Student: The target is uridine phosphorylase from Eubacteriales.

Target sequence: MALGAEKILYFGSCGALDRKITEGHLLVPVEAYRDEGVSYHYAKPTDYLVVETAQRLIEILEEIHIPYNTTKTWTTDAFYRETENNLKMRKNEGCGVVEMECASIMSVGQFRKKEVYQFLYAADCLDDSSWDERILGSVPSDLRERILVVAIELACRL

Starting minibinder: HELRQDDDEHGVAVVMHFDNGGTLHIWLTMPNKDAKDDKDDKDDEANRRRVHLIWDGGDDGDPISREDLERRFRLAMRTLVRVQQ

Modelled complex:
Amino acid sequence: MALGAEKILYFGSCGALDRKITEGHLLVPVEAYRDEGVSYHYAKPTDYLVVETAQRLIEILEEIHIPYNTTKTWTTDAFYRETENNLKMRKNEGCGVVEMECASIMSVGQFRKKEVYQFLYAADCLDDSSWDERILGSVPSDLRERILVVAIELACRL
Amino acid sequence: HELRQDDDEHGVAVVMHFDNGGTLHIWLTMPNKDAKDDKDDKDDEANRRRVHLIWDGGDDGDPISREDLERRFRLAMRTLVRVQQ
Repeated sequence: MALGAEKILYFGSCGALDRKITEGHLLVPVEAYRDEGVSYHYAKPTDYLVVETAQRLIEILEEIHIPYNTTKTWTTDAFYRETENNLKMRKNEGCGVVEMECASIMSVGQFRKKEVYQFLYAADCLDDSSWDERILGSVPSDLRERILVVAIELACRL
Repeated sequence: HELRQDDDEHGVAVVMHFDNGGTLHIWLTMPNKDAKDDKDDKDDEANRRRVHLIWDGGDDGDPISREDLERRFRLAMRTLVRVQQ
């Protein structure tokens, strides 16, 4: 964890479990299924961890007109161990995405009283062309660079 | 390090994760939202908008080149300047 930072914004790719919410949008996790061990050292043993910082990030995304959806995320430390039954259960519970960090970083942040924010993106993030050109003006077409611009915009408002 | 917080500002770390497990860390110093002091001096405001960039992507397996890293740094700096105008 970086020295001196009071607030941390994490972002990165995720797997899409429900393309109806991932296509054309950034994803803001609101709960994380805890298929990993780290969070159990830092937060009470519930199946889902509530992402308390999601609301503030949502407010900023609306201010800068970036398309987003909220979703539960499946946080797992072992993608290769996933079974079809596990996949069905997480989808049925409302997990629209899967990744490897959310429950872990959020539980550590809550325990240490740090404001930890996160958004995610899937491969279909920029299929919709409704993103604000003031934010993405002369930015190259590379998806990761476009997302970095948004991350800086969010960080400047946190 | 030189990053510090006081009543008028705070630090924000932006962490980008890459598929190879590497991370890019950007540290910003931002004014506190509820700060009441009038800061009309633009020189003081410029001094508080610091960006610190660290790449932690491993040794030989890093898929991002130095040129790509510098390009992303310049993009972050341009974005920061634009937002603060």

Tutor: All structures and binding effects discussed here are computed, not measured.

Student: The first design is V15F/D19Q/L80W. Binder V15 pairs its backbone with target L9 and F11 and touches Y10, D19 hydrogen-bonds to target S13, and L80 grazes target I152 and C156. Good idea or bad idea?

Tutor: Bad idea; predicted binding drops. No reliable bound arrangement emerges. Each swap adds bulk, so crowding is plausible, but none can be singled out.

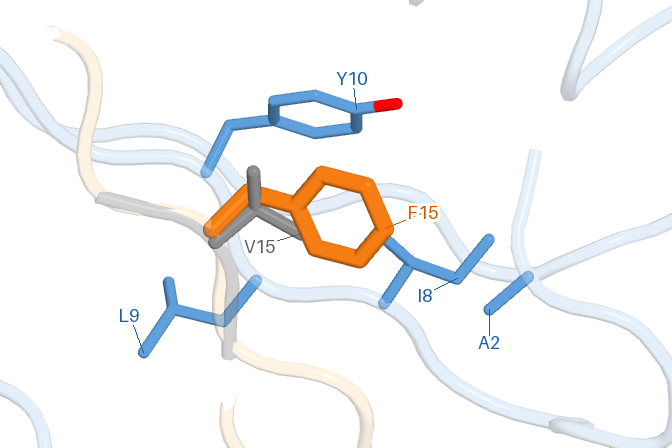
V15F beside target I8, L9 and Y10, with the old side chain gray, the new one orange and target residues blue. Dashes in these pictures mark polar contacts in a single prediction; the text counts only contacts that most of the models share.

Student: Consider Q5Y/V14I/V83Q. Binder Q5 hydrogen-bonds to the backbone of target G4, V14 lies against target L9 and F11, and V83 meets target E153 and C156. Does it raise, lower or preserve binding?

Tutor: It lowers predicted binding, and the binder's placement becomes uncertain. A bigger residue at 14 or a polar one at 83 might disturb the packing.

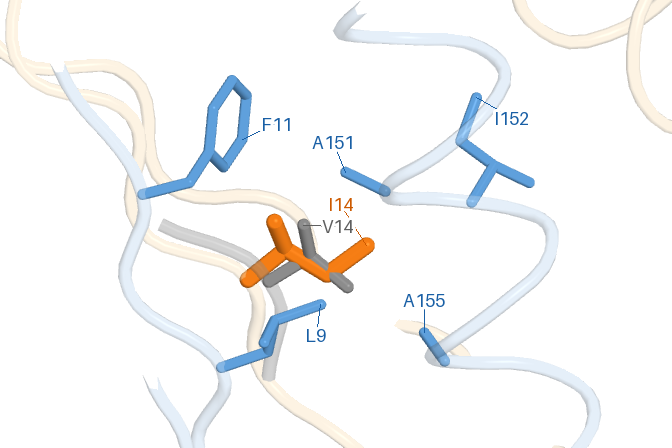
V14I among target L9, F11, A151, I152 and A155.

Student: Gain, loss or no change from V15Y alone, replacing the valine beside target Y10?

Tutor: A predicted loss, with no convincing complex. Valine branches close to the backbone, which favors a strand. Tyrosine lacks that branch, and its ring may not fit where the binder and target strands pair.

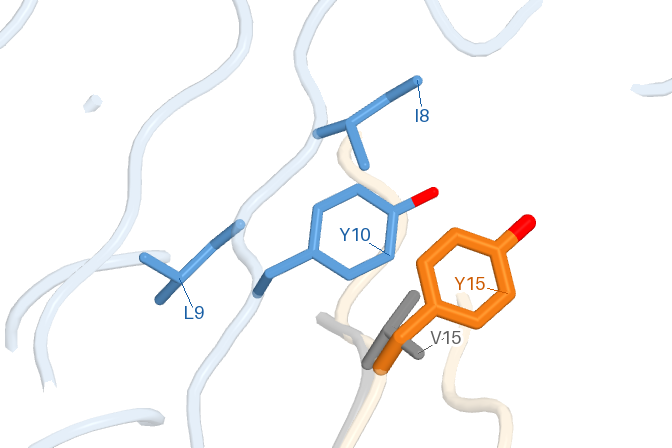
V15Y next to target I8, L9 and Y10.

Student: Binder T79, in the second helix, rests against target V149, I152 and E153. Is T79V a good idea?

Tutor: Good idea; predicted affinity rises, and this becomes the parent sequence. V79 contacts target I152 and E153, and binder L28 now reaches I152, although binder R82 loses its hydrogen bond to target I135. Valine replaces threonine's hydroxyl with a methyl, which likely suits this largely nonpolar patch without demanding more room.

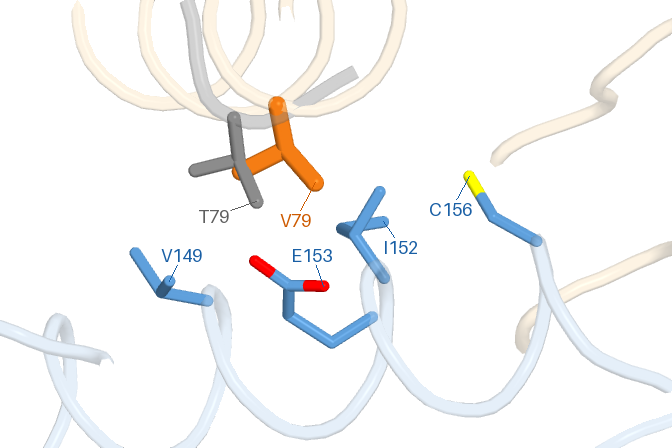
T79V with target V149, I152, E153 and C156.

Student: Consider L3M/G11I/R78F. Binder L3 has no lasting contact, G11 pairs its backbone with target E6, and R78 brushes target S138. What happens to binding?

Tutor: It falls sharply in the prediction, with no dependable docking. Glycine can occupy spaces and adopt backbone angles that isoleucine cannot, making G11I a suspect, though an unproven one.

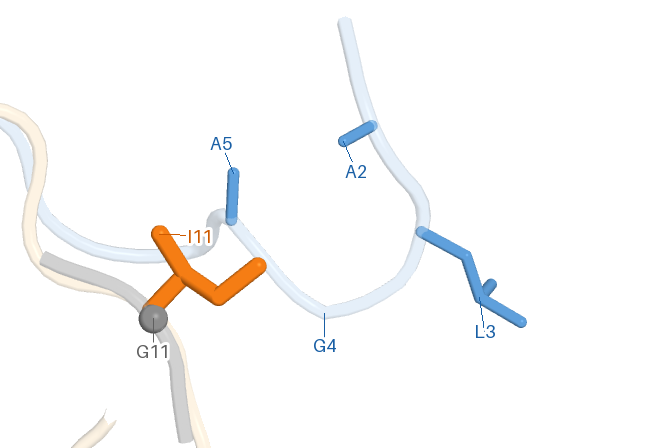
G11I near target A2, L3, G4 and A5.

Student: Gain, loss or no change from G11S/V15T/L75A? Binder G11 and V15 pair with the target's backbone, and L75 leans on target E145 and V149.

Tutor: A large predicted loss, without a trustworthy complex. Position 11 acquires a side chain, 15 turns polar and 75 gives up most of its nonpolar surface. Any of these could contribute.

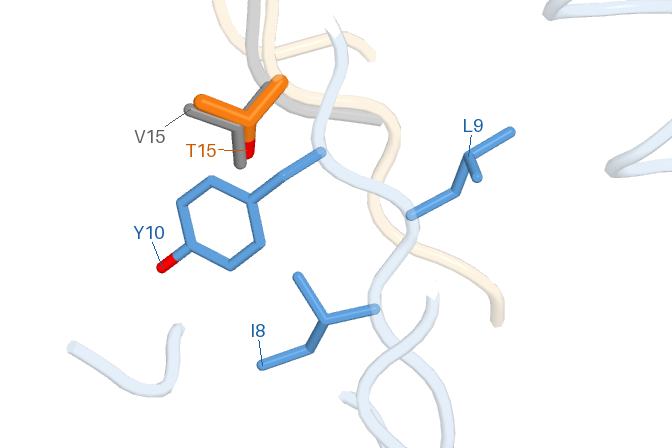
V15T alongside target I8, L9 and Y10.

Student: L3R changes a binder loop residue with no regular target contact. Good idea or bad idea?

Tutor: Bad idea; modelled binding drops. R3 finds no partner either. Binder H10 gains a hydrogen bond to the backbone of target L158, while binder Q5 lets go of target G4 and binder L75 of target V149. These indirect shifts don't clearly explain the drop.

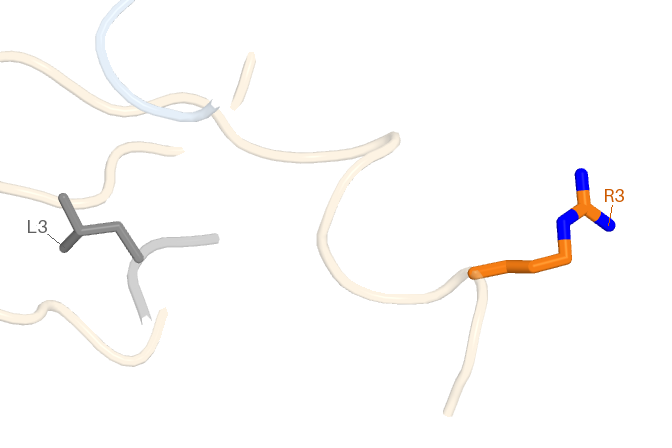
L3R, with the old binder overlaid on the new pose and no target residue close enough to draw.

Student: Consider M30Q. Binder M30, in the second strand, sits against target C156. Does that raise, lower or preserve binding?

Tutor: It lowers computed binding. Q30 has no steady contact, although binder R49 now reaches target C156. A polar amide probably covers that cysteine less well than methionine's nonpolar side chain.

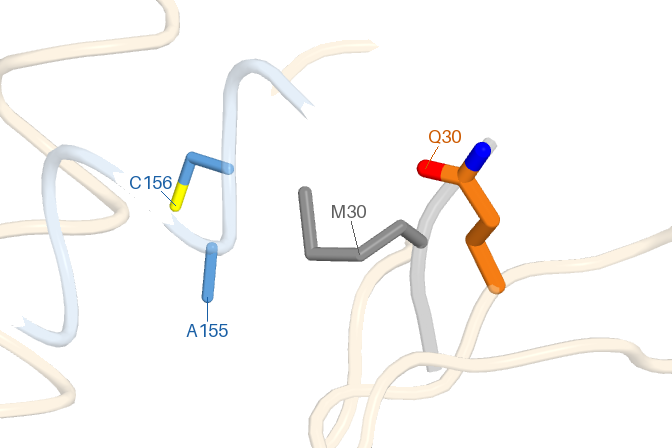
M30Q by target A155 and C156.

Student: Gain, loss or no change from G11N/V79W/R82N? Binder G11 pairs with target E6, V79 touches target I152 and E153, and R82 forms a salt bridge with E153.

Tutor: A large predicted loss, and the binder has no well-defined placement. Asparagine cannot keep the salt bridge, tryptophan may crowd the target helix, and the glycine is gone too. Their effects can't be separated.

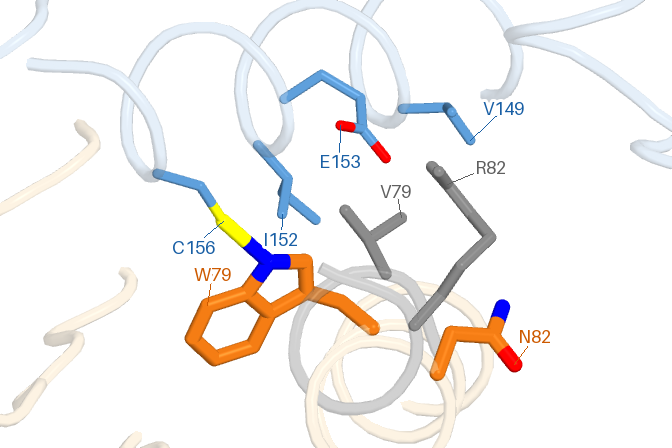
V79W and R82N facing target V149, I152, E153 and C156.

Student: In H17N/W27S/V79Y, binder H17 pairs its backbone with target F11, W27 covers target A2 and A5, and V79 meets target I152 and E153. Good idea or bad idea?

Tutor: Bad idea; predicted binding drops steeply, leaving no credible complex. Another ring at 79 could be too bulky, but losing the tryptophan or histidine could matter as much.

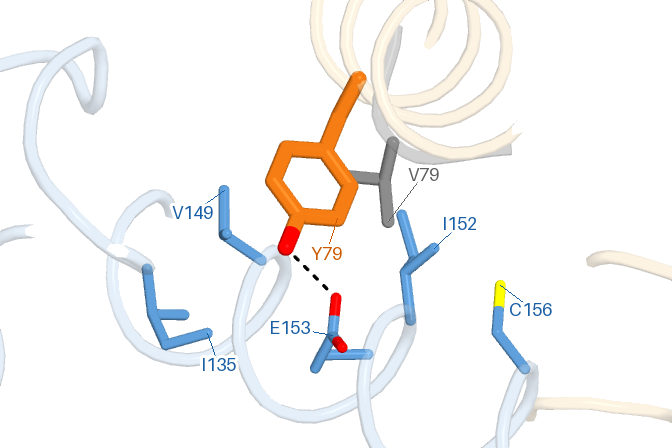
V79Y with target I135, V149, I152, E153 and C156.

Student: Consider Q5D, at the binder residue that hydrogen-bonds to the backbone of target G4. What does it do to binding?

Tutor: It preserves predicted binding, and the parent sequence stays. D5 makes no lasting contact, so that bond seems dispensable. An exposed loop can bond to water instead.

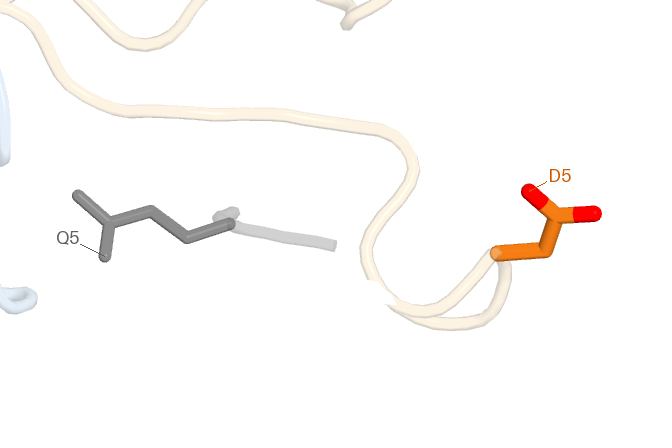
Q5D, with the old binder overlaid on the new pose and no target residue in drawing range.

Student: Gain, loss or no change from Q5A/R71H/A76M? Binder Q5 bonds to target G4, R71 forms a salt bridge with target E145, and A76 nestles against target I152.

Tutor: A predicted loss. A5 and M76 have no steady contacts, and H71 only grazes target E145. Binder L75 picks up target L148, but binder L28 leaves target I152. Since Q5's bond looks expendable, the missing salt bridge and disturbed packing are likelier causes.

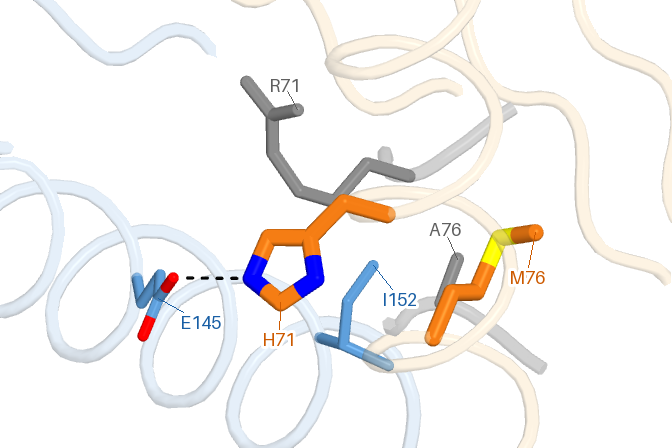
R71H and A76M opposite target E145 and I152.

Student: V15F/V79W/V83R replaces the binder valines touching target Y10, I152 and C156, respectively. Good idea or bad idea?

Tutor: Bad idea; expected binding drops greatly, and no bound arrangement is convincing. All three side chains grow substantially, which may keep the surfaces from meeting.

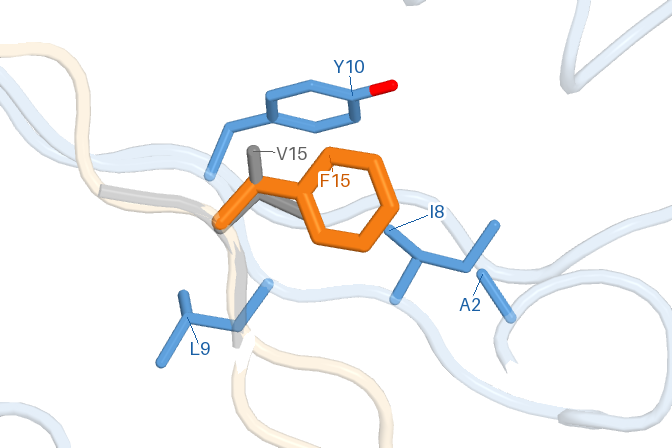
V15F near target A2, I8, L9 and Y10.

Student: Consider V15I/M16W/R72Y. Binder V15 touches target Y10, M16 touches target F11, and R72 lies along target L148. Does it raise, lower or preserve binding?

Tutor: It raises predicted binding greatly and becomes the parent sequence. I15 keeps the strand pairing and the Y10 contact. W16 spans target F11, R144 and L148 and hydrogen-bonds to target Y121, while Y72 stays against L148. Binder Q5's bond disappears. Plausibly, isoleucine adds surface while retaining valine's branching, tryptophan fills available space, and tyrosine removes a positive charge near target R144. The credit belongs to the combination.

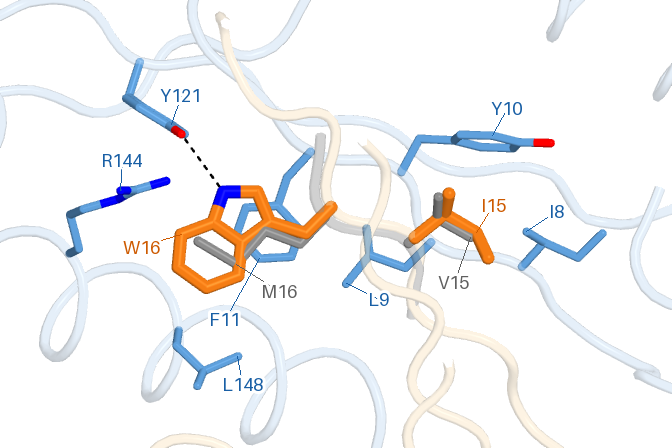
V15I and M16W amid target Y10, F11, Y121, R144 and L148.

Student: Gain, loss or no change from I15V/I26T/V79T? Binder I15 touches target Y10, I26 touches target I152, and V79 now meets target V149, I152 and E153.

Tutor: A large predicted loss. V15 retains the strand contacts, but T26 loses its hold on target I152, and T79 keeps only I152. Two hydroxyls around that nonpolar residue are a likely cost, consistent with the earlier benefit of T79V.

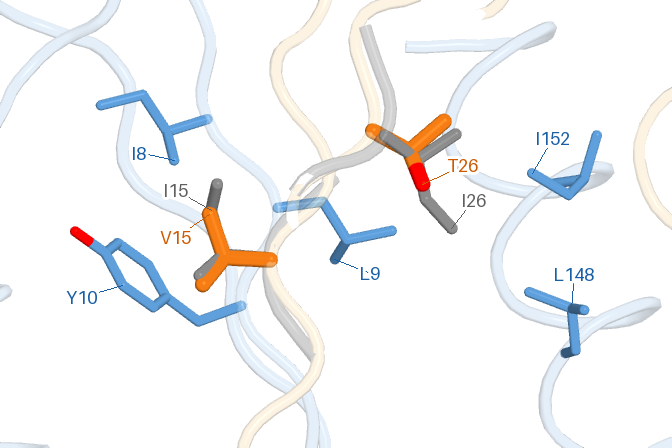
I15V and I26T with target I8, L9, Y10, L148 and I152.

Student: In L3E/H10R/W16Q, binder L3 and H10 have no steady contacts, while W16 touches target F11, R144 and L148 and bonds to Y121. Good idea or bad idea?

Tutor: Neither, really. Predicted binding holds steady, and the parent sequence stays. Q16 keeps the F11 contact and Y121 bond. E3 has no partner, while R10 bonds to the backbone of target C156 but sits near the like charge of target K7. The tryptophan ring may be optional, unless the other swaps compensate.

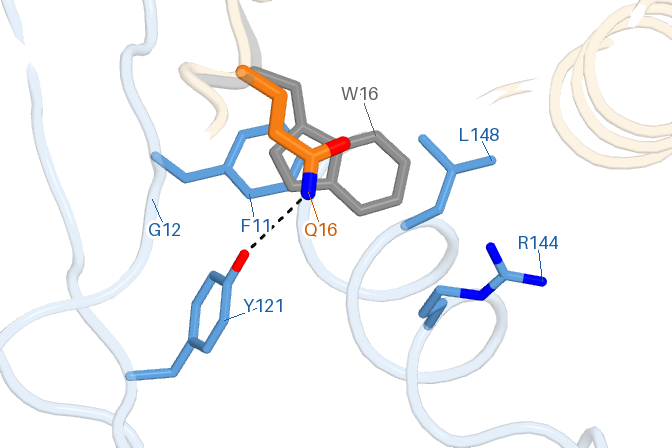
W16Q among target F11, G12, Y121, R144 and L148.

Student: Consider A76N, replacing the binder alanine against target I152. How does binding respond?

Tutor: It is predicted to fall sharply. N76 makes no lasting contact, and the binder shifts. Binder L28 moves from target I152 to A155, and binder R71 and L75 lose their packing against target E145, though binder R49 gains a salt bridge to target E153. The site probably needs something small, which would also fit the design containing A76M.

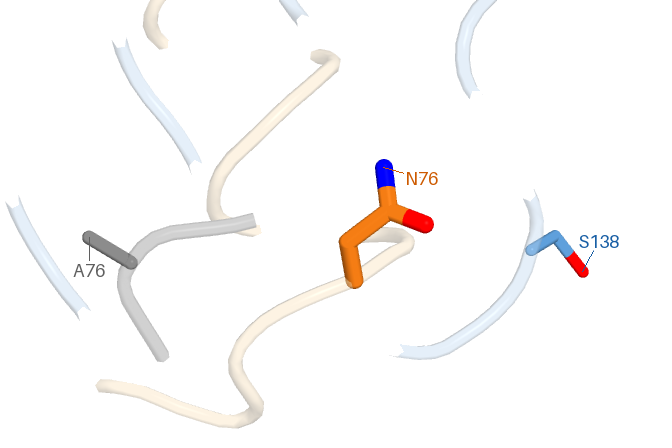
A76N and target S138, with the old binder overlaid on the new pose.

Student: Gain, loss or no change from E70A? Binder E70 has no regular target contact.

Tutor: No change in predicted binding, so the parent sequence stays. A70 makes no steady contact either, presumably because this helix position lies outside the interface.

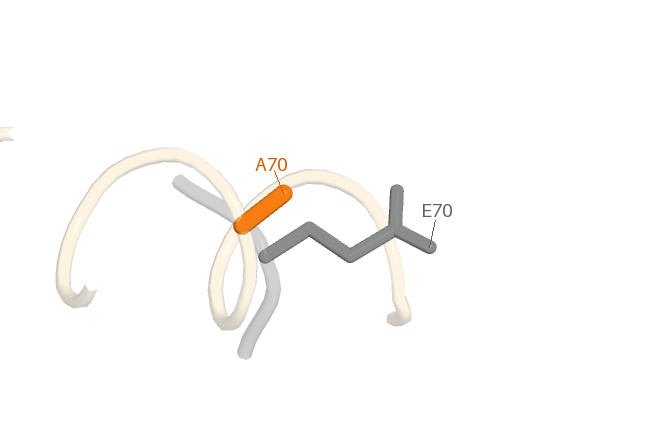
E70A, with no target residue near enough to draw.

Student: Which design comes out best overall?

Tutor: The one carrying V15I/M16W/R72Y/T79V. It is predicted to bind far better than the start, with a confidently modelled interface.

Final sequence: HELRQDDDEHGVAVIWHFDNGGTLHIWLTMPNKDAKDDKDDKDDEANRRRVHLIWDGGDDGDPISREDLERYFRLAMRVLVRVQQ

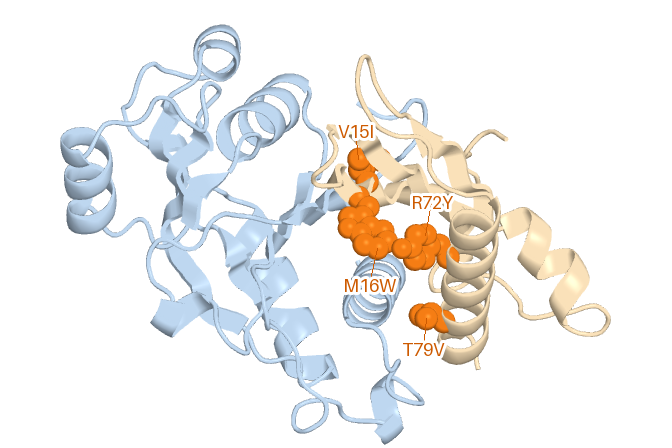
The whole final complex, with the target pale blue, the binder pale orange and side chains that differ from the start as orange spheres.

Student: What does this target want from a binder?

Tutor: The predictions favor a strand, binder residues 11 to 17, pairing its backbone with target E6 through F11. They favor valine or isoleucine at binder 15 and, tentatively, a hydrogen bond from 16 to target Y121, which tryptophan or glutamine can supply. Glycine is the cautious choice at 11, though it is never swapped alone.

They also favor nonpolar cover for the target helix. Binder I26, L28, A76 and V79 surround target I152, binder Y72 and L75 meet target L148, and binder M30 and V83 meet target C156. At the edges, binder R71 and R82 form salt bridges with target E145 and E153, though their separate worth is untested.

The clearest things to avoid are tyrosine at binder 15 and polar replacements at 30, 76 and 79. Phenylalanine at 15, rings at 79 and threonine at 26 also look unfavorable, but only on the evidence of combined swaps. This target appears to favor intact strand pairing beside a close-fitting nonpolar surface, with small side chains at binder 76 and 79.